Our target is the recombination enhancement, RecA-dependent nuclease, or possibly one domain of it: MRRPTHNEYGIQLDRNGYAPSIMPIDGFKCYKCQQWKPTERHEIFFGSGSKYNGRRDKSKQYGLWVPLCADCHRNAPDAVHNCAATRLWLEQDGQRHAMAYYHWTVADFRSRFYKNYLDITED

Our starting design is a 73-residue minibinder: QPPPSSPRDFLRQLFPKLLEKLENGEDPEPFYKALAAFMAADDDDYDDYQEMMNELMRRMMRRLEELRRRRAQ

Predicted starting complex, target first:
């Protein structure tokens, strides 16, 4: 299956489908704990199934990803995958950056990611 | 010594110096920041640079654990 090489704004994607991150990352430092540890890229807006069709790929394509160490990603009690509050914090942070960077309204964000994570209305 | 011709050459040249700093108790963060800045100048291959940085960090963690075991003996 062919993979897209550019996103809708003409930004080139790498061989794994990622645009450059728009998040304020610091190289390869874990975004959450701010320590230099082995990391992997974490797509901020993930999930599968018909409700969230394709949004993980969109998170990659719009640069909505951050590096996270194993503890902050999966292993610690407050890891993104173990803690709803941590996940929401990162989803809110991602939505704020996406709306500022791409000049999206809440409606624009919701059309791509199927949910509004911020305490603001769609006007 | 000739300047590094690639990120892998850069890491290879600096690894002994980084180990020396860790054995002396120095903070490696300024080194990591400098290395990340060097790698960021080549925007094309985040995964390749991430893999190299992760391998460096894993080697450092193994070395630190070895040093702790030696001091405990």
């Amino acid at each position: 299956m062919r993979r897209p090489t550019h996103n809708e704004y003409g930004i080139q994607l790498d061989r794994n489908g990622y645009a450059p991150s728009i998040m304020p990352i610091d190289g390869f430092k874990c975004y959450k704990c701010q320590q230099w540890k082995p990391t992997e890229r974490h797509e901020i807006f993930f999930g599968s199934g018909s409700k969230y069709n394709g949004r993980r790929d969109k998170s990659k394509q719009y640069g909505l990803w951050v590096p996270l160490c194993a503890d902050c990603h999966r292993n610690a009690p407050d890891a993104v995958h173990n803690c709803a509050a941590t996940r929401l914090w990162l989803e809110q942070d991602g939505q704020r950056h996406a709306m500022a960077y791409y000049h999206w309204t809440v409606a624009d964000f919701r059309s791509r990611f199927y949910k509004n994570y911020l305490d603001i209305t769609e006007d | 010594q000739p300047p590094p011709s690639s990120p892998r050459d850069f890491l290879r040249q600096l690894f002994p110096k980084l180990l020396e700093k860790l054995e002396n108790g120095e903070d490696p963060e300024p080194f990591y920041k400098a290395l990340a800045a060097f790698m960021a100048a080549d925007d094309d291959d985040y995964d390749d640079y991430q893999e190299m940085m992760n391998e460096l960090m894993r080697r450092m963690m193994r070395r630190l654990e070895e040093l702790r075991r030696r001091r405990a003996q």

The site is a patch of loops and strands. The target's F28, W36 and P38 offer nonpolar rings to binder helices 2 and 3, and its T39 hydrogen-bonds with binder Q50 and N54. Its R15 and R41 attract the binder's acidic cluster of D45, D47 and D48. Every structure we discuss, and every conclusion about binding, is computed rather than measured.

Mutations are always in the binder, and each variant is compared with its parent, the best design so far.

## Variant 1

We begin with Y49G, N54D and R58E, which are predicted to weaken binding greatly. No reliable bound structure emerges. In the parent, Y49 lies against target F28, while N54 meets target P38 and the T39 backbone. Glycine removes a ring and may loosen helix 3, and the other mutations add negative charge, but we cannot separate their effects.

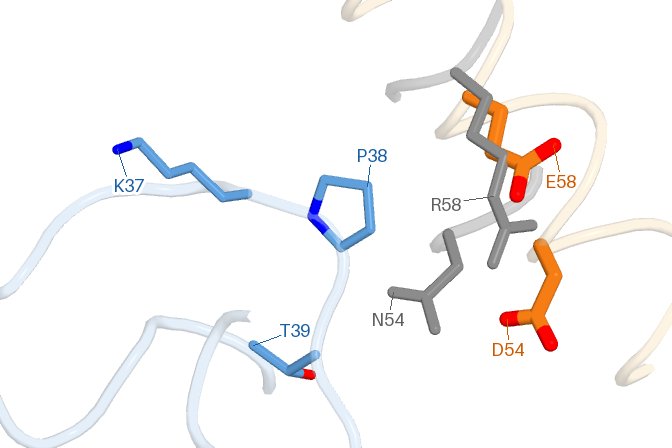
N54D and R58E are laid onto the parent's pose near target K37, P38 and T39, with old side chains gray, new ones orange and target residues blue. In every panel, a dashed line is a polar contact in that particular model; a bond that most other predictions lack is treated as absent in the text.

## Variant 2

Y32A, M39N and M57Q give a large predicted loss, and the binder's placement becomes uncertain. Parent Y32 and M57 touch target W36, and M39 touches target F28. Each replacement is smaller or more polar, so poorer coverage of those rings is a plausible cause.

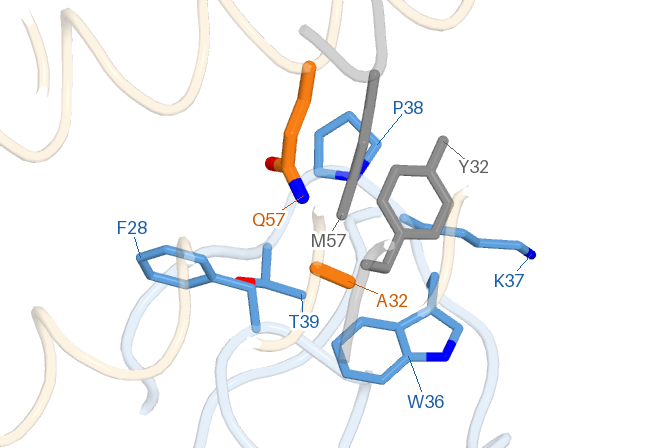
M57Q and Y32A are shown with target F28, W36, K37 and P38.

## Variant 3

With E29Q, D45V and Y46R, predicted affinity decreases sharply. There is no dependable complex to inspect, but we have removed the acids that pair with target K29 and R15. We have also replaced a ring lying against target R41 with a positive side chain, which that arginine may repel.

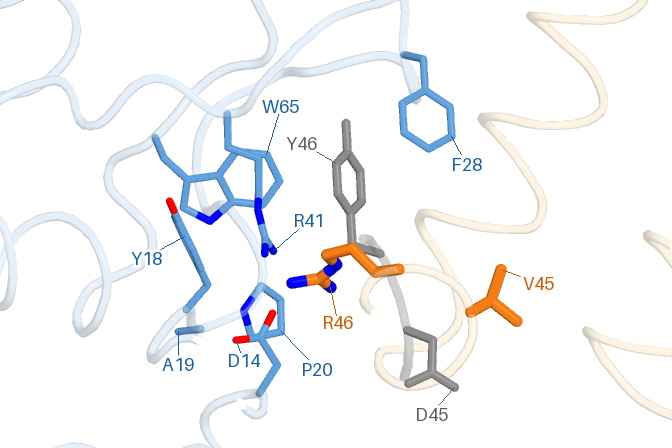
Y46R and D45V appear with target D14, F28, R41 and W65.

## Variant 4

K33R and M57I are predicted to strengthen binding. Like the lysine, R33 touches target W36, but it gives up both a salt bridge to target D26 and a like-charge approach to target K29. I57 keeps methionine's contacts with target W36, K37 and P38, and binder R58 settles against P38. Less repulsion or a more rigid nonpolar side chain could be responsible. Both mutations pass into the new parent.

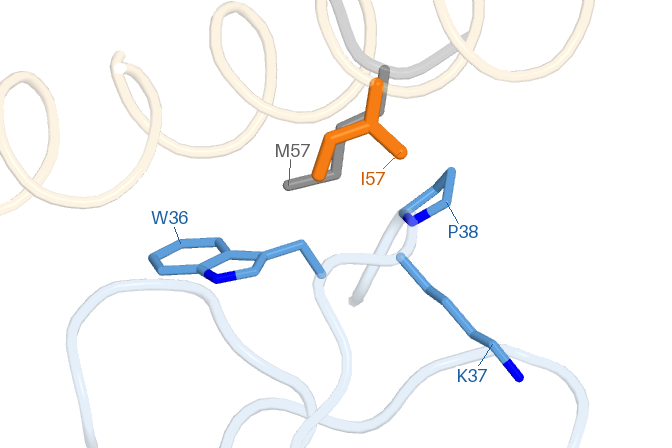
M57I is shown beside target W36, K37 and P38.

## Variant 5

Next come M53Q and I57F, a large predicted loss. The binder cannot be placed reliably. In the parent, M53 spans target F28 and W36, with I57 a helical turn away. Glutamine may be too polar for that surface, or phenylalanine too bulky for isoleucine's space.

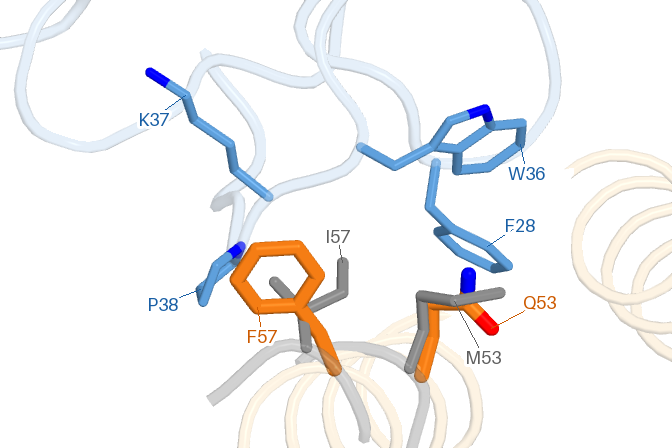
I57F and M53Q appear with target F28, W36, K37 and P38.

## Variant 6

Together, L11I, Y32F and M61N are predicted to boost binding. F32 still rests on target W36, so that contact does not need tyrosine's hydroxyl. Position 11, in helix 1, has no lasting target contact before or after, and N61 loses methionine's faint brush with target P38. The contacts do not explain the gain, but all these mutations carry forward.

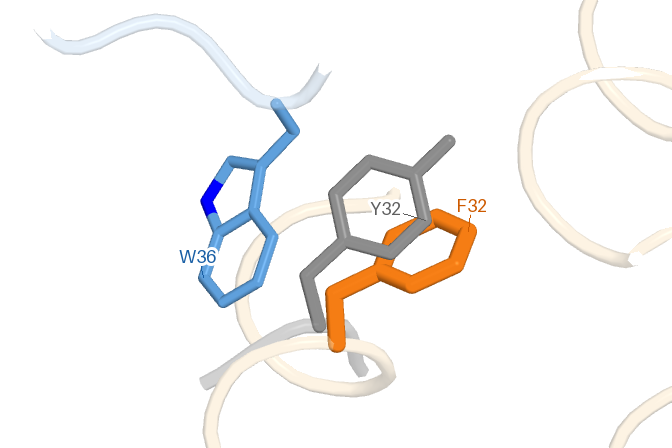
Y32F is shown beside target W36.

## Variant 7

P16G, E29D and A37T are predicted to diminish binding greatly. D29 keeps a hydrogen bond to target W36 and trades packing there for a salt bridge to target K29. Binder positions 16 and 37 make no persistent target contact in either design. The interface offers no clear explanation, although glycine and threonine could alter the helices that hold them.

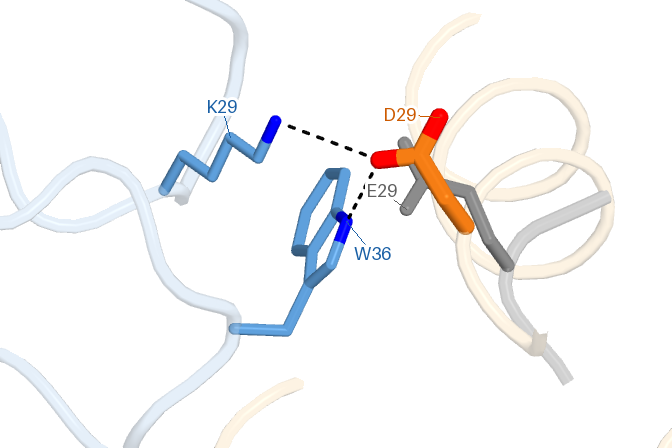
E29D appears with target K29 and W36.

## Variant 8

R33Q, A36P and N54P bring a steep predicted loss, with no trustworthy pose. Parent R33 only grazes the target, but A36 nestles against target F28 and W36, and N54 bonds to the target's T39 backbone. Proline lacks the backbone hydrogen that a helix relies on, so both contacting helices may be distorted.

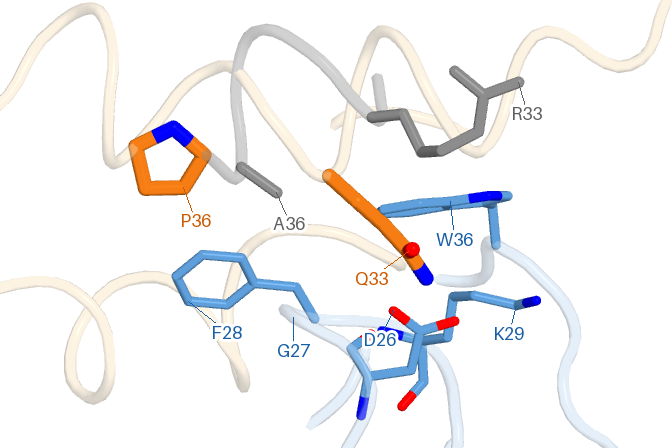
A36P and R33Q are laid onto the parent's pose near target D26, F28, K29 and W36.

## Variant 9

Pair E29D with Y46E, and predicted affinity decreases markedly. D29 again bridges to target K29. E46 still reaches target F28 and W65 but, despite its negative charge, loses contact with R41. Binder Q50 also slips off target E40. Tyrosine's broad ring may suit this patch better than a charged group does.

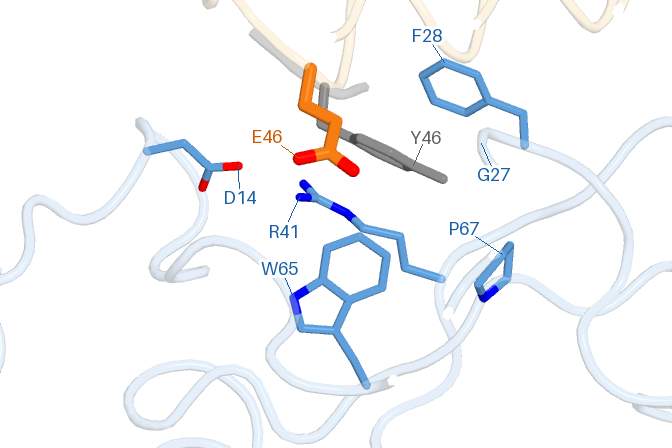
Y46E is shown among target F28, R41 and W65.

## Variant 10

M53A and L67V are predicted to weaken binding substantially. A53 still touches target F28 but falls short of W36, while position 67 stays outside the interface. Elsewhere, binder Y46 gains a hydrogen bond to the target's G27 backbone, and E29 pairs with target K29 while nearing the like-charged D26. The likeliest cause of the loss is that position 53 no longer spans both rings.

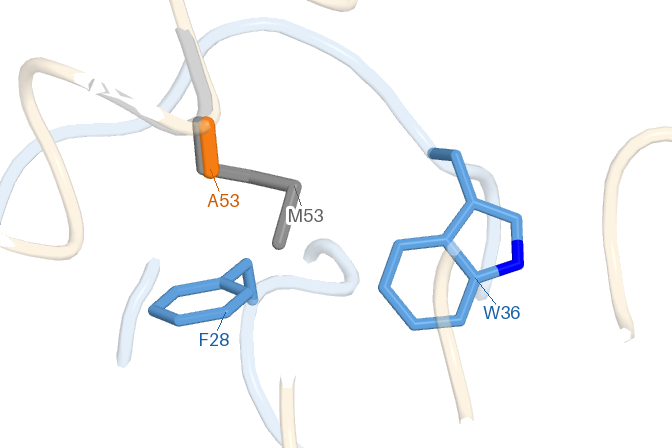
M53A appears with target F28 and W36.

## Variant 11

For M39I, D45Y and N54H, we see a large predicted loss. I39 and H54 preserve their predecessors' contacts, but Y45, in the binder's loop, leaves target R15 for F28. Binder Y49 comes off F28, and Q50 loses its hold on the target's T39 side chain and E40. The new ring may crowd its neighbours, and fresh polar contacts with target K29 and Q12 apparently do not compensate.

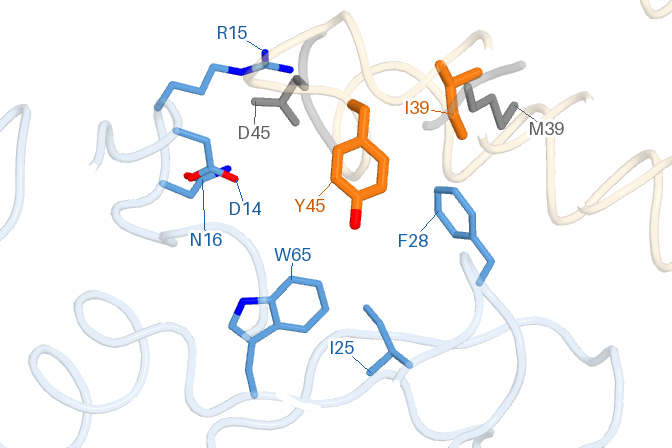
D45Y and M39I are shown with target D14, R15 and F28.

## Variant 12

A36Q with D45G leaves predicted affinity about the same. Q36 keeps contact with target F28 and W36 and adds hydrogen bonds to target D26 and the backbone at D26 and F28. Binder E29 and Y46 also gain polar contacts. G45 loses the salt bridge to target R15 but escapes the nearby negative charge of D14. Gains and losses may cancel, and we keep the parent.

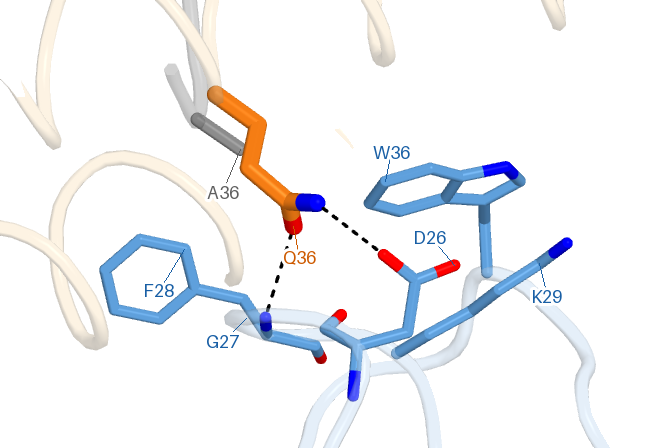
A36Q appears with target D26, G27, F28 and W36.

## Variant 13

F32V and N54L are predicted to diminish binding severely, leaving no well-defined complex. Both replacements are nonpolar, but valine has less reach toward target W36, and leucine cannot make asparagine's hydrogen bond to the target's T39 backbone. Either could matter.

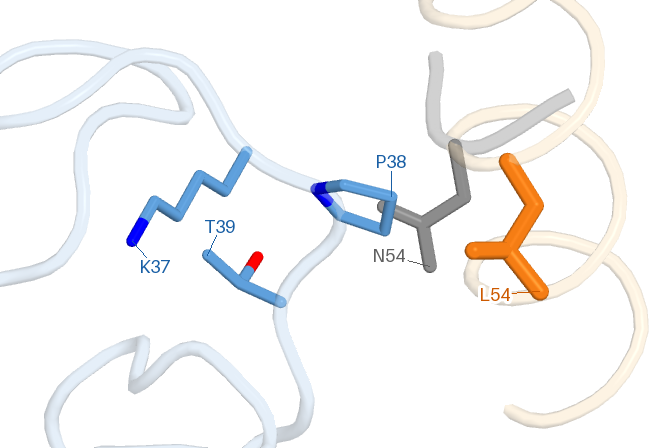
N54L is shown near target K37, P38 and T39.

## Variant 14

With Q50Y and N54V, the predicted loss is large, and the binding arrangement is unresolved. The parent's amides sit a turn apart on helix 3, both bonding to target T39. Valine has no polar side-chain group and tyrosine has a very different shape, so that pairing probably breaks down.

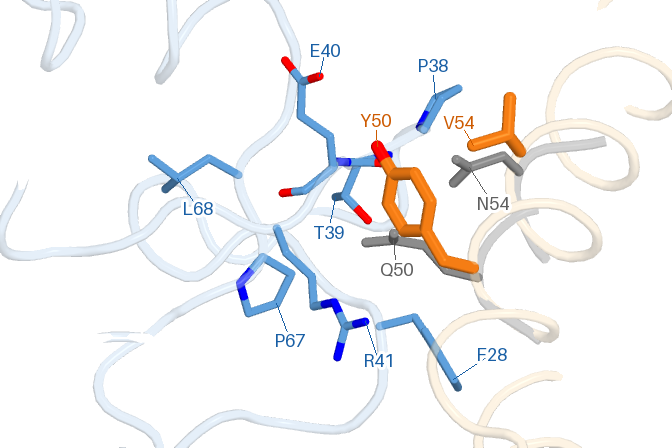
Q50Y and N54V are laid onto the parent's pose near target F28, P38, T39 and E40.

## Variant 15

D45N, Q50V and N54S are predicted to weaken binding greatly. V50 still touches target F28 and S54 touches target P38, but neither hydrogen-bonds to T39, perhaps because valine is nonpolar and serine too short. Packing against target E40 also goes, and neutral N45 only brushes target R15. The remaining packing seems unable to replace these polar interactions.

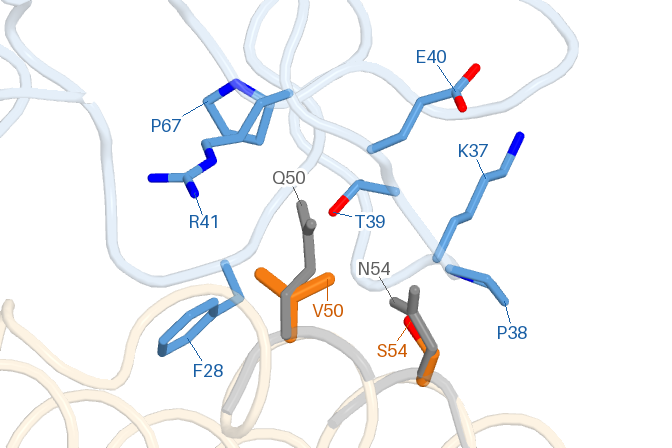
Q50V and N54S appear with target F28, P38, T39 and E40.

## Variant 16

Y46R and D47W give a predicted loss, though a milder one than we have just seen. R46 keeps target F28 and bonds to the G27 backbone, but leaves R41 and W65. W47 spreads across target T39, E40, R41, W65 and P67, giving up aspartate's salt bridge to R41 and hydrogen bond to N16. Its broad surface may partly offset what is lost.

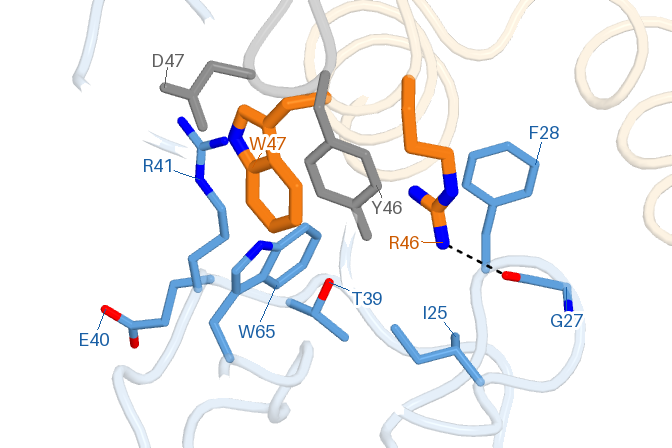
D47W and Y46R are shown among target G27, F28, R41 and W65.

## Variant 17

When we combine E29F, Y46V and Q50M, predicted affinity decreases steeply. F29 lies against target W36 and M50 against target T39, but without the parent's hydrogen bonds. The smaller V46 no longer reaches target W65, and binder M39 loses target F28. Greasy contact appears to be a poor substitute for matched shape and hydrogen bonding.

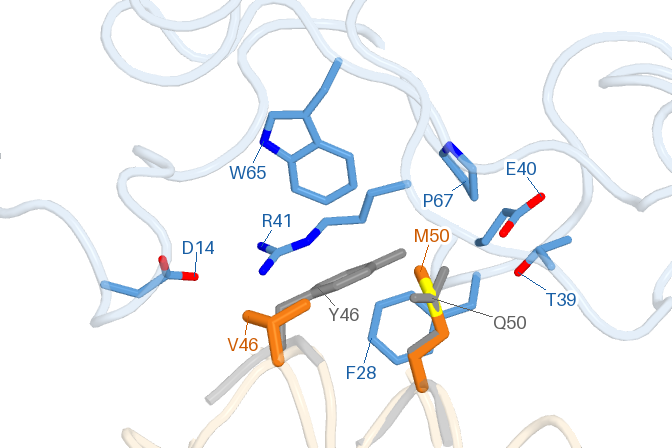
Q50M and Y46V appear with target F28, T39, R41 and W65.

## Variant 18

E29D and Y49F leave predicted binding essentially unchanged, so the parent stays. F49 meets target F28 as tyrosine does, and D29 again bonds to target W36 and K29. This suggests that E29D is tolerated, and that its companion mutations account for the losses in variants 7 and 9.

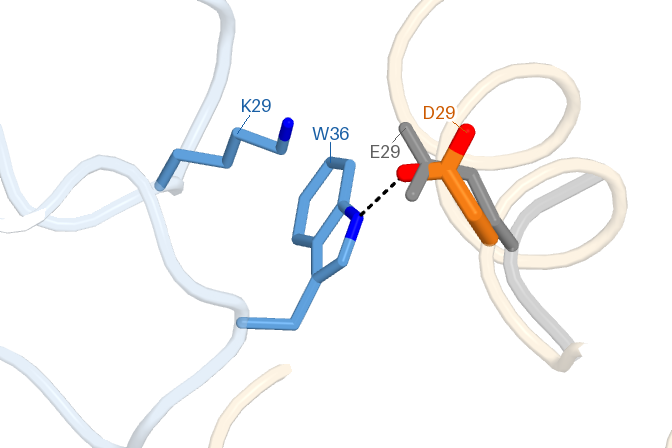
E29D is shown beside target K29 and W36.

## Variant 19

E29D, Q50R and I57S produce a large predicted loss. D29 behaves as before. R50 keeps the hydrogen bond to the target's T39 backbone but loses the one to its side chain. S57 touches only target K37, letting go of W36 and P38. Since E29D seems tolerated, the helix 3 mutations are the likelier causes.

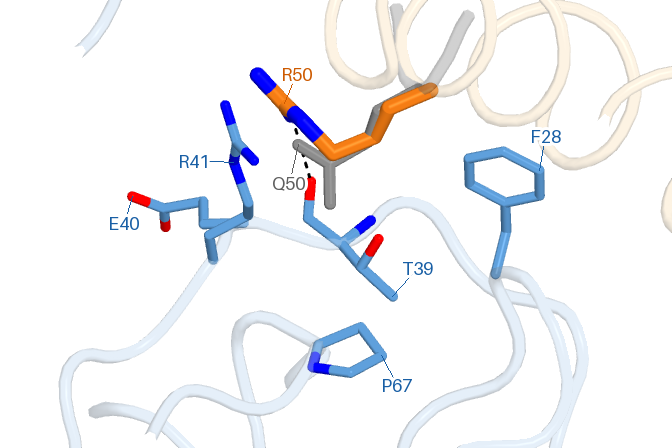
Q50R appears with target F28, T39, E40 and R41.

## The resulting design

The best design overall is variant 6, which carries L11I, Y32F, K33R, M57I and M61N and represents a large predicted gain over the start.

Here is its sequence: QPPPSSPRDFIRQLFPKLLEKLENGEDPEPFFRALAAFMAADDDDYDDYQEMMNELIRRMNRRLEELRRRRAQ

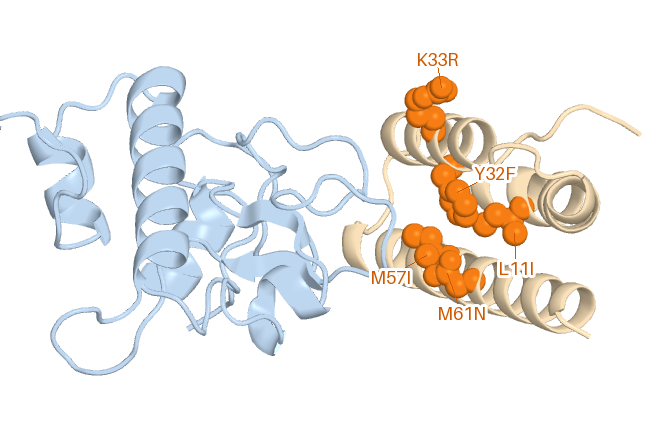
The whole complex shows the target in pale blue and the binder in pale orange, with side chains that differ from the start as orange spheres.

So what does this target want? Because mutations come in groups, the role of any single position is an inference. The predictions favor nonpolar side chains fitted around target F28, W36 and P38. That means aromatic rings at binder positions 32 and 49, long methionines at 39 and 53, and isoleucine at 57. A broad ring at 46 covers target F28, R41 and W65.

They also favor precisely placed polar groups: the amides of binder Q50 and N54 at target T39, and acids at 47 and 48 facing target R41 and R15. There is some freedom elsewhere. Binder position 29 appears to accept either acid, and glutamine can replace alanine at 36, at least alongside glycine in place of D45.

The predictions disfavor combinations that put proline into the contacting helices, place a charge at binder position 46, shrink the side chains covering the target's rings or make them polar, or sacrifice the hydrogen bonds to target T39.